A binder for the BLUF protein (sensors of blue light using FAD) from Sulfitobacter has to deal with mixed chemistry. The site considered here sets aromatic and aliphatic side chains, spread over strands and helices, beside loops carrying both acidic and basic residues. Burying nonpolar surface is generally favorable, but taking water away from a nearby charge is costly unless that charge finds a partner.

Target sequence: MIYQMIYFSTAVARLNEAQISDLLKQSKANNARDGLTGLLVYHDRLFFQIIEGDRDKVEACYNRIQKDQRHRKLFLMWEGDSEKRAFDDWKMAYECEATHASSLSIQKLKKNPSDVTGGDPYIACAIQNVLSDFRELR

The starting binder is a nanobody (VHH) of 114 residues: DVQLQESGGGLVQAGGSLRLSCAASGSVSSFIAMGWWRQAPGKEREFVARIFPGGYIYLADSVKGRFTISIDSAENTLALQMNRLKPEDTAVYYCFAFNYDEYWGQGTQVTVSS

Predicted starting complex, target first:
Amino acid sequence: MIYQMIYFSTAVARLNEAQISDLLKQSKANNARDGLTGLLVYHDRLFFQIIEGDRDKVEACYNRIQKDQRHRKLFLMWEGDSEKRAFDDWKMAYECEATHASSLSIQKLKKNPSDVTGGDPYIACAIQNVLSDFRELR
Amino acid sequence: DVQLQESGGGLVQAGGSLRLSCAASGSVSSFIAMGWWRQAPGKEREFVARIFPGGYIYLADSVKGRFTISIDSAENTLALQMNRLKPEDTAVYYCFAFNYDEYWGQGTQVTVSS
């Protein structure tokens, strides 16, 4: 069984390009080390993350994020078990051209979220619903 | 600016039910998250229930199986159905909404007598 968490948080301030790059690098390294896959979406100070893997690793990741100074507050949307992973790696989506293997543009994600999720209908639906509520993307 | 107004509080005997409502000055469907928090006398405000886009619901452990949260788009309200009420549920209940900023209502008193 694979444990999944879906949550929102807000950045203390808008991230600039250097801060986004640092977050992507740090998160990719940490998640690869811990066998975590998923998707982090950043738009206009809002974070939305789906993270999955071994339960103890997912819970540890969530607890570290609660203490991270880049986040103001976490809102847990969902947690539970799945028979298989929805993601084959961990990626970050934000407003940019895709310039790193672990990144993609929010516009491409909005057009076809199933390309990221391996066809998981619940996860794709969650992504689509959240992206429809982003101010600039509506 | 967003205004939230709770209603439906009151006095009820243990085992009874109440339904709280929260009216918003803007569309309830435009918030990223809405929910309910409560504060008992002498205690810190605590989370009760939250609803996210697509109808995803998260409930505090202390209210699971007894409380239900919902959005009524036609009435433009957030609701909290509270069943099998206990004296421990006595508190001021606050409506909460989130859309990049936090918005709070004034609160409504719920008193559960034994």

All structures and outcomes here come from computer prediction, not from laboratory measurement. Residues are numbered sequentially along each chain rather than by an antibody convention. Every mutation is in the binder, and each step is made on the running best, initially the starting design.

Step 1 makes one mutation in each binding loop: I32S in CDR1, F52V in CDR2 and Y100N in CDR3. The starting design cannot be placed reliably on the target, so the original residues have no assignable contacts. The variant ranks lower than the start. Its placement is also uncertain. All three mutations remove nonpolar bulk, which may leave less surface to bury, though no contacts confirm this.

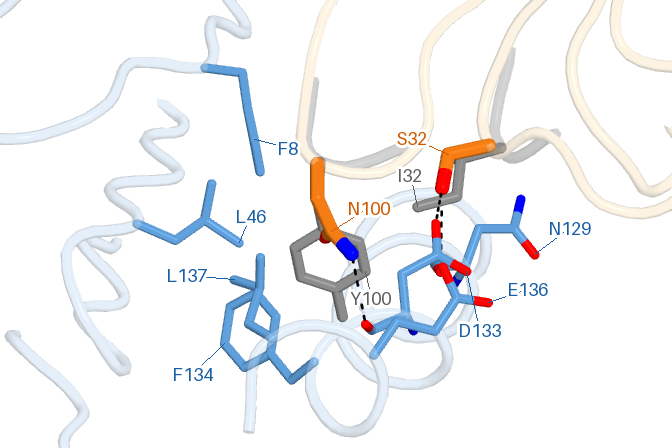
Y100N and I32S near target Phe8, Leu46 and Phe134, with the old binder laid onto the new pose, old side chains in gray, new ones in orange and target residues in blue. Dashes in these pictures mark polar contacts in a single prediction; the description keeps to bonds found in a majority of the models.

Step 2 combines F52M in CDR2 with Y100E and E102L in CDR3, again replacing residues with no known partners. Computed binding goes down. The mutations remove two aromatic rings and shift a negative charge along CDR3, but no dependable complex emerges to show which change matters.

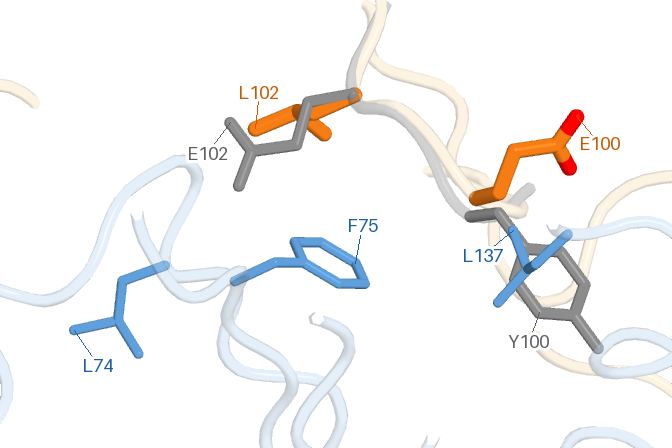
Y100E and E102L near target Leu74, Phe75 and Leu137, with the old binder superimposed on the new pose.

Step 3 stays within CDR2, where R50F, G54H and Y58I replace a cation, a flexible glycine and an aromatic ring. This design underperforms the start in silico. Its position on the target is unresolved, so the loss has no structural explanation.

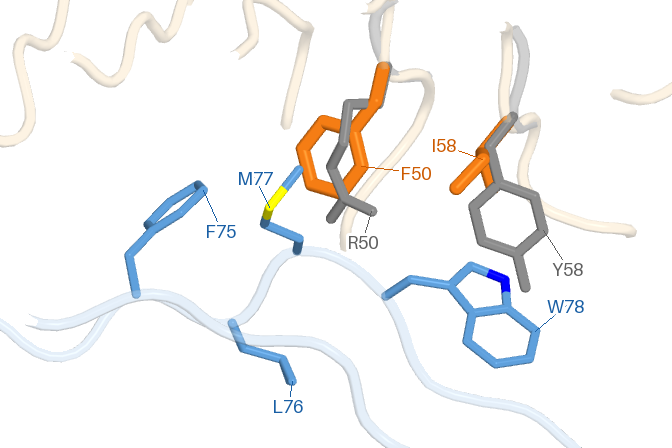
R50F and Y58I beside target Phe75, Leu76, Met77 and Trp78, with the old binder laid onto the new pose.

Step 4 tests R50V alone, exchanging the long, charged CDR2 side chain for a short, branched one. It scores below the start and still has no settled orientation. Both nonpolar replacements of binder Arg50 have now appeared in lower-ranked designs, which suggests that the arginine is useful without revealing why.

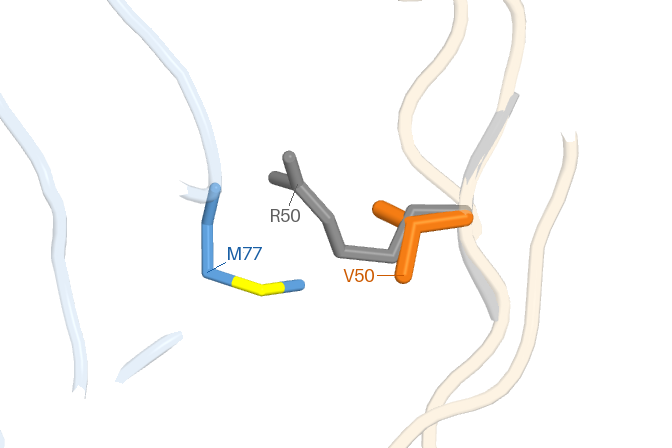
R50V near target Met77, with the old binder overlaid on the new pose.

Step 5 introduces F31G and I32R in CDR1 and F98M in CDR3, replacing three hydrophobic residues whose contacts are unknown. The result is expected to be a weaker binder than the start. It does not dock convincingly either, so lost nonpolar surface or a looser CDR1 can only be guesses at the cause.

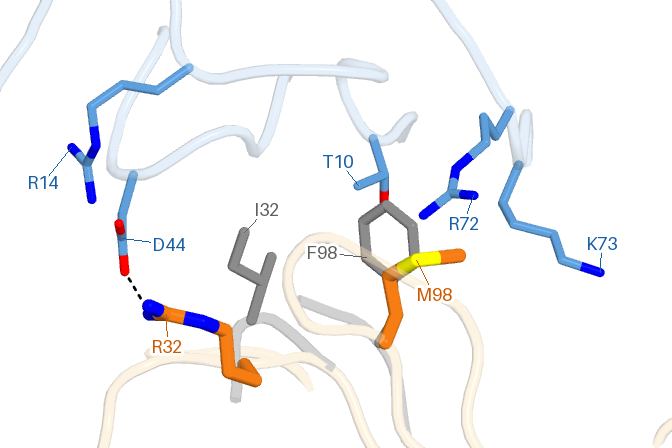
F98M and I32R near target Thr10, Asp44, Arg72 and Lys73, with the old binder laid onto the new pose.

Step 6 lengthens a small polar side chain in CDR1 with S30Q. The variant ranks about level with the start, and no trustworthy contacts can be assigned to the glutamine. The starting design remains the running best.

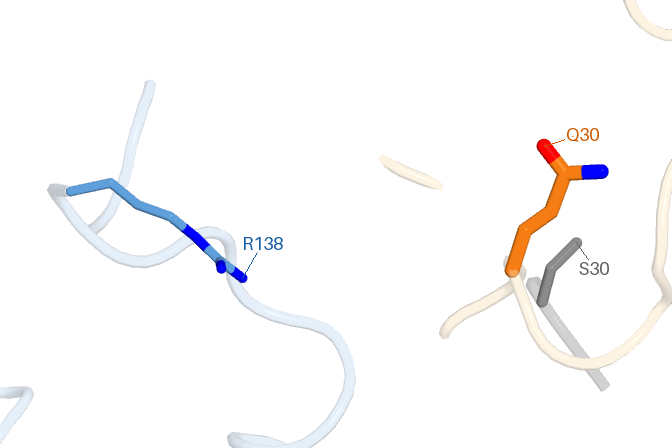
S30Q shown with target Arg138.

Step 7 makes Y58Q in CDR2 together with Y100K and E102D in CDR3. Two tyrosines without established partners become an amide and a cation, and an acidic side chain loses one carbon. Computed binding goes up, and all three mutations are carried forward.

The nanobody now has a well-defined pose. Binder Lys100 forms a salt bridge with target Asp44, hydrogen bonds to that residue's backbone, and lies against both Asp44 and Leu46. Its own backbone hydrogen bonds to target Thr10. Binder Asp102 rests against target Lys73 and pairs with its charge, while binder Gln58 hydrogen bonds to the backbone of target Met77. Complementary charges probably help fix the orientation, although the gain cannot be assigned to any one mutation.

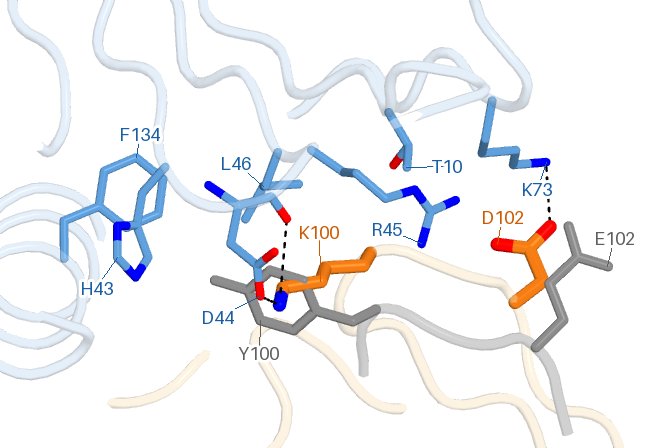
Y100K and E102D among target Thr10, Asp44, Leu46 and Lys73.

Step 8 applies I32V, Y56T and F96E to the new running best. In CDR1, Ile32 sits against target Phe8 and Leu46. In CDR2, Tyr56 covers the target's helical residues Tyr122, Ile123 and Ala126, and in CDR3, Phe96 meets target Phe75. The variant ranks lower, and its pose is no longer reliable. A likely reason is that two side chains shrink away from hydrophobic partners while the third puts a carboxylate beside an aromatic ring.

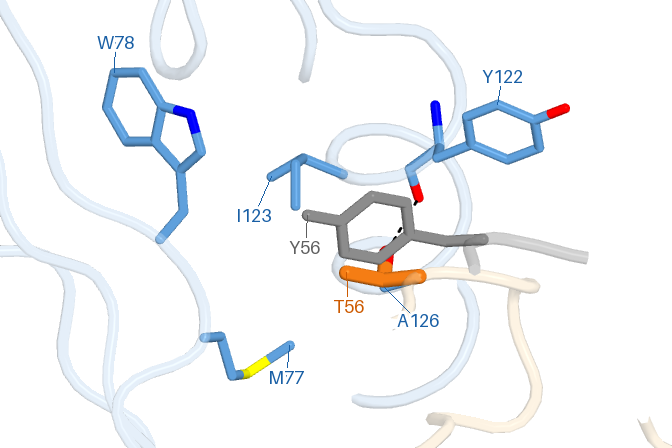
Y56T beside target Met77, Trp78, Tyr122, Ile123 and Ala126.

Step 9 alters CDR3 with F96D, D101N and D102Y. Binder Phe96 contacts target Phe75, binder Asp101 forms salt bridges with target Arg45 and Arg72, and binder Asp102 forms one with target Lys73. This design scores far below the running best. No credible placement survives. The mutations take negative charge away from positions facing basic residues and add it at one facing a nonpolar ring, which plausibly mismatches both parts of the site.

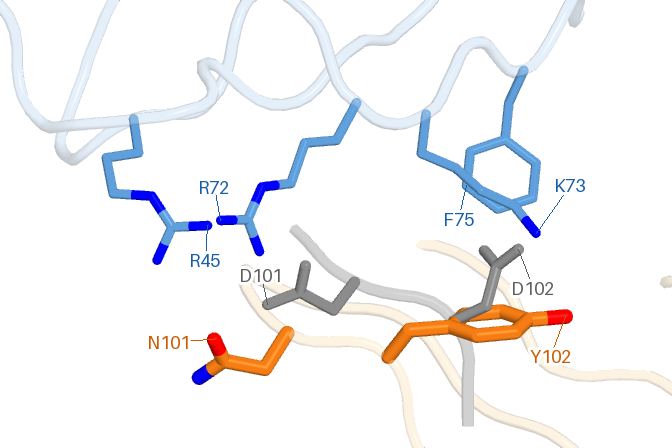
D102Y and D101N with target Arg45, Arg72, Lys73 and Phe75.

Step 10 combines G54N in CDR2 with F96K and F98Y in CDR3. Binder Gly54 only grazes target Cys125 and Asn129. Both binder phenylalanines lean on target Phe75, and Phe98 also reaches target Phe8 and Leu46. Computed binding goes down sharply, and the pose becomes uncertain. A charge of either sign at position 96 has now accompanied a loss, suggesting a need for a nonpolar residue there, though the other mutations could contribute each time.

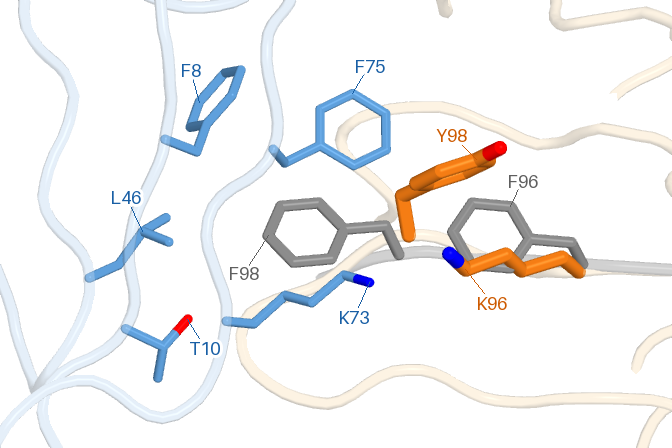
F98Y and F96K near target Phe8, Thr10, Leu46, Lys73 and Phe75, with the variant laid onto the earlier design's pose.

Step 11 makes the single mutation P53L in CDR2, where the proline's contact is a hydrogen bond from its backbone to target Asn129. The variant outperforms the running best in silico, and Leu53 is kept.

The leucine nestles against target Phe134 and Leu137, and the backbone of neighboring Gly54 takes over the bond to Asn129. Binder Ile32 now also reaches target Leu137, and the backbone of binder Ile57 bonds to target Tyr122. In exchange, binder Phe98 loses touch with target Leu46, and binder Lys100 gives up its backbone bond to target Thr10. The gain belongs to this one mutation. It probably reflects added hydrophobic burial, perhaps helped by releasing the loop from proline's rigid ring.

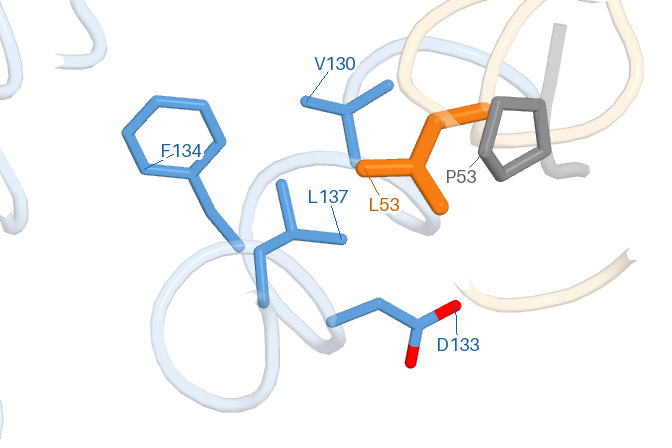
P53L beside target Val130, Asp133, Phe134 and Leu137, with the old binder superimposed on the new pose.

Step 12 brings S29H and A33V into CDR1 and F98Y into CDR3. Neither Ser29 nor Ala33 touches the target consistently, while Phe98 lies against target Lys73 and Phe75. The new design is expected to be a much stronger binder and becomes the running best, with all three mutations retained.

Binder Val33 now reaches target Phe75. Binder Tyr98 preserves the ring's packing and adds a hydrogen bond to target Thr10, whereas binder His29 merely brushes target Leu137. Binder Phe52 also gains contact with target Leu76. Fuller packing around Phe75 and a partner for the new hydroxyl are plausible causes, but neither is tested alone. Since F98Y also appears in step 10, that loss more likely comes from its companion mutations or the different background.

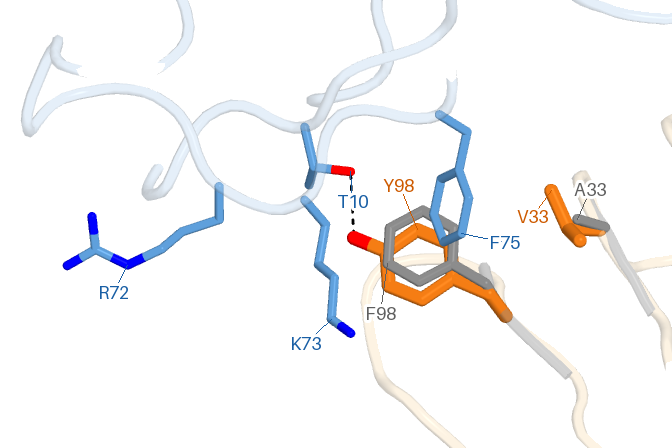
F98Y and A33V with target Thr10, Arg72, Lys73 and Phe75.

Step 13 makes V33A, L53H and Y98W. Binder Val33 touches target Phe75, and binder Leu53 by now sits against target Asp133, Phe134 and Leu137. Binder Tyr98 bonds to target Thr10 while resting on Lys73 and Phe75. The variant ranks far lower than the running best.

Ala33 has no consistent contact. His53 hydrogen bonds to target Asp133 and touches Val130 and Leu137, but leaves Phe134. Trp98 spreads onto target Phe8 and Ser9 and loses the bond to Thr10. Elsewhere, binder Phe52, Tyr56 and Lys100 part from target Leu76, Ala126 and Leu46, respectively, while new contacts form at target Arg138. The interface seems to shift, with the added contacts failing to repay the hydrophobic packing it gives up.

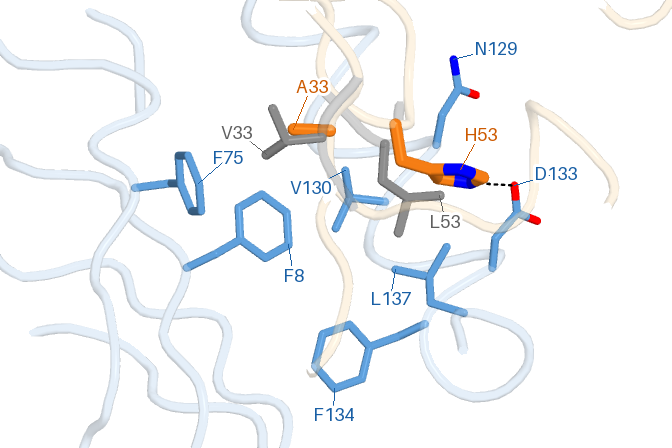
L53H and V33A among target Phe8, Phe75, Val130, Asp133, Phe134 and Leu137.

Step 14 changes each loop with H29R, I57T and K100Y. Binder His29 has only a glancing contact with target Leu137, and binder Ile57 bonds to target Tyr122 through its backbone. Binder Lys100 lies along target Thr10, Asp44 and Leu46, holding Asp44 by a salt bridge and a hydrogen bond. The design underperforms the running best in silico.

Arg29 finds no lasting partner, while Thr57 keeps the backbone bond and adds another hydrogen bond to Tyr122. Tyr100 lies against target Thr10, Arg45 and Leu46, and its backbone bonds to target Arg72, but the links to Asp44 disappear. Binder Asn99 also loses a hydrogen bond to the backbone of target Arg138. The missing charge pair is a reasonable suspect, though it is not isolated.

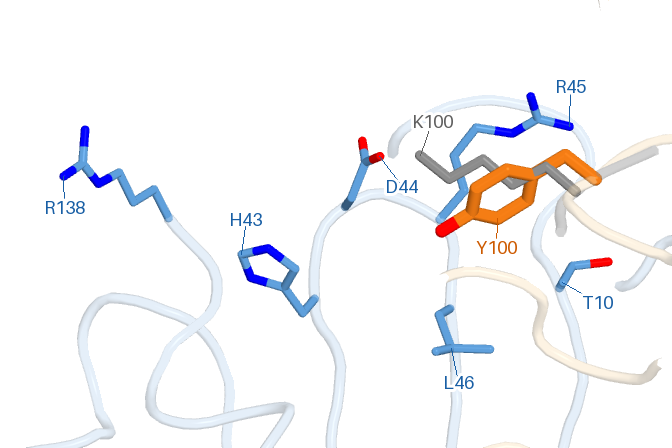
K100Y beside target Thr10, Asp44, Arg45, Leu46 and Arg138.

Step 15 combines L53I, Y98F and K100Y. These replace the leucine that meets target Asp133, Phe134 and Leu137, the tyrosine bonded to target Thr10, and the lysine paired with target Asp44. Computed binding goes down steeply.

Ile53 touches target Phe8 instead of the leucine's partners, which suggests that branching matters as well as hydrophobicity. Phe98 keeps its ring contacts but has no hydroxyl for Thr10, and Tyr100 rests on target Arg45 and Leu46 without engaging Asp44. Binder Phe52, Tyr56 and Asn99 also lose their contacts with target Leu76, Ala126 and Arg138, respectively. Weakening several attachment points together may explain the size of the drop.

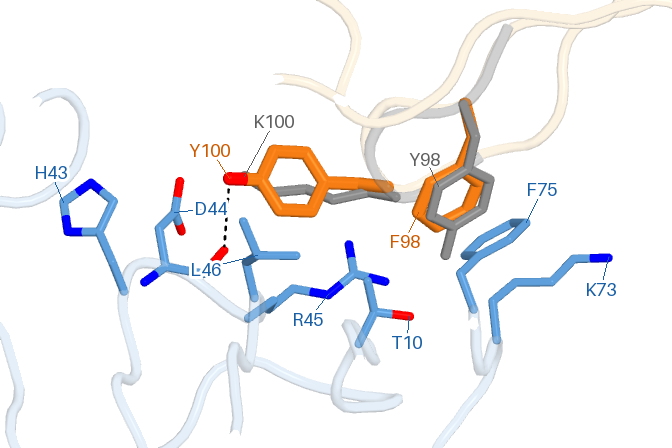
K100Y and Y98F with target Thr10, Asp44, Arg45, Leu46, Lys73 and Phe75.

The best design overall comes from step 12 and ranks far higher than the start, with a confidently predicted interface. It carries Y58Q, Y100K and E102D from step 7, P53L from step 11, and S29H, A33V and F98Y from step 12.

Final sequence: DVQLQESGGGLVQAGGSLRLSCAASGSVHSFIVMGWWRQAPGKEREFVARIFLGGYIQLADSVKGRFTISIDSAENTLALQMNRLKPEDTAVYYCFAYNKDDYWGQGTQVTVSS

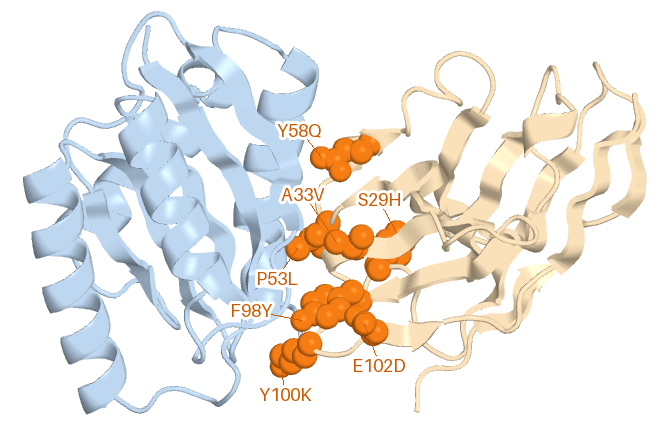
The whole final complex, with the target in pale blue, the binder in pale orange and the side chains that differ from the start as orange spheres.

For this target, the predictions favor a broad hydrophobic center. Binder Val33, Phe52, Phe96 and Tyr98 gather around target Phe75, and binder Ile32 covers target Phe8, Leu46 and Leu137. The large ring of binder Tyr56 spans from target Met77 and Trp78 to Tyr122, Ile123 and Ala126. Leucine at position 53, against target Phe134 and Leu137, has the most direct support, because it is the only improvement made by a single mutation.

Around that center, the predictions favor matched polar groups: lysine at binder position 100 for target Asp44, aspartate at 102 for target Lys73, a tyrosine hydroxyl at 98 for target Thr10, and glutamine at 58 for the backbone of target Leu76 and Met77. The CDR2 backbone adds hydrogen bonds to target Tyr122 and Asn129, so the shape of that loop is probably worth preserving.

The predictions disfavor designs with a charge at binder position 96, smaller residues at 32 and 56, histidine or isoleucine at 53, or tryptophan or phenylalanine in place of Tyr98. The same holds for designs that give up Lys100 or the acids at 101 and 102. These warnings all come from grouped mutations and are provisional for any one position. Replacing binder Arg50 with valine lowers computed binding on its own in the starting design, so that arginine is also worth keeping, even though no contact explains its role.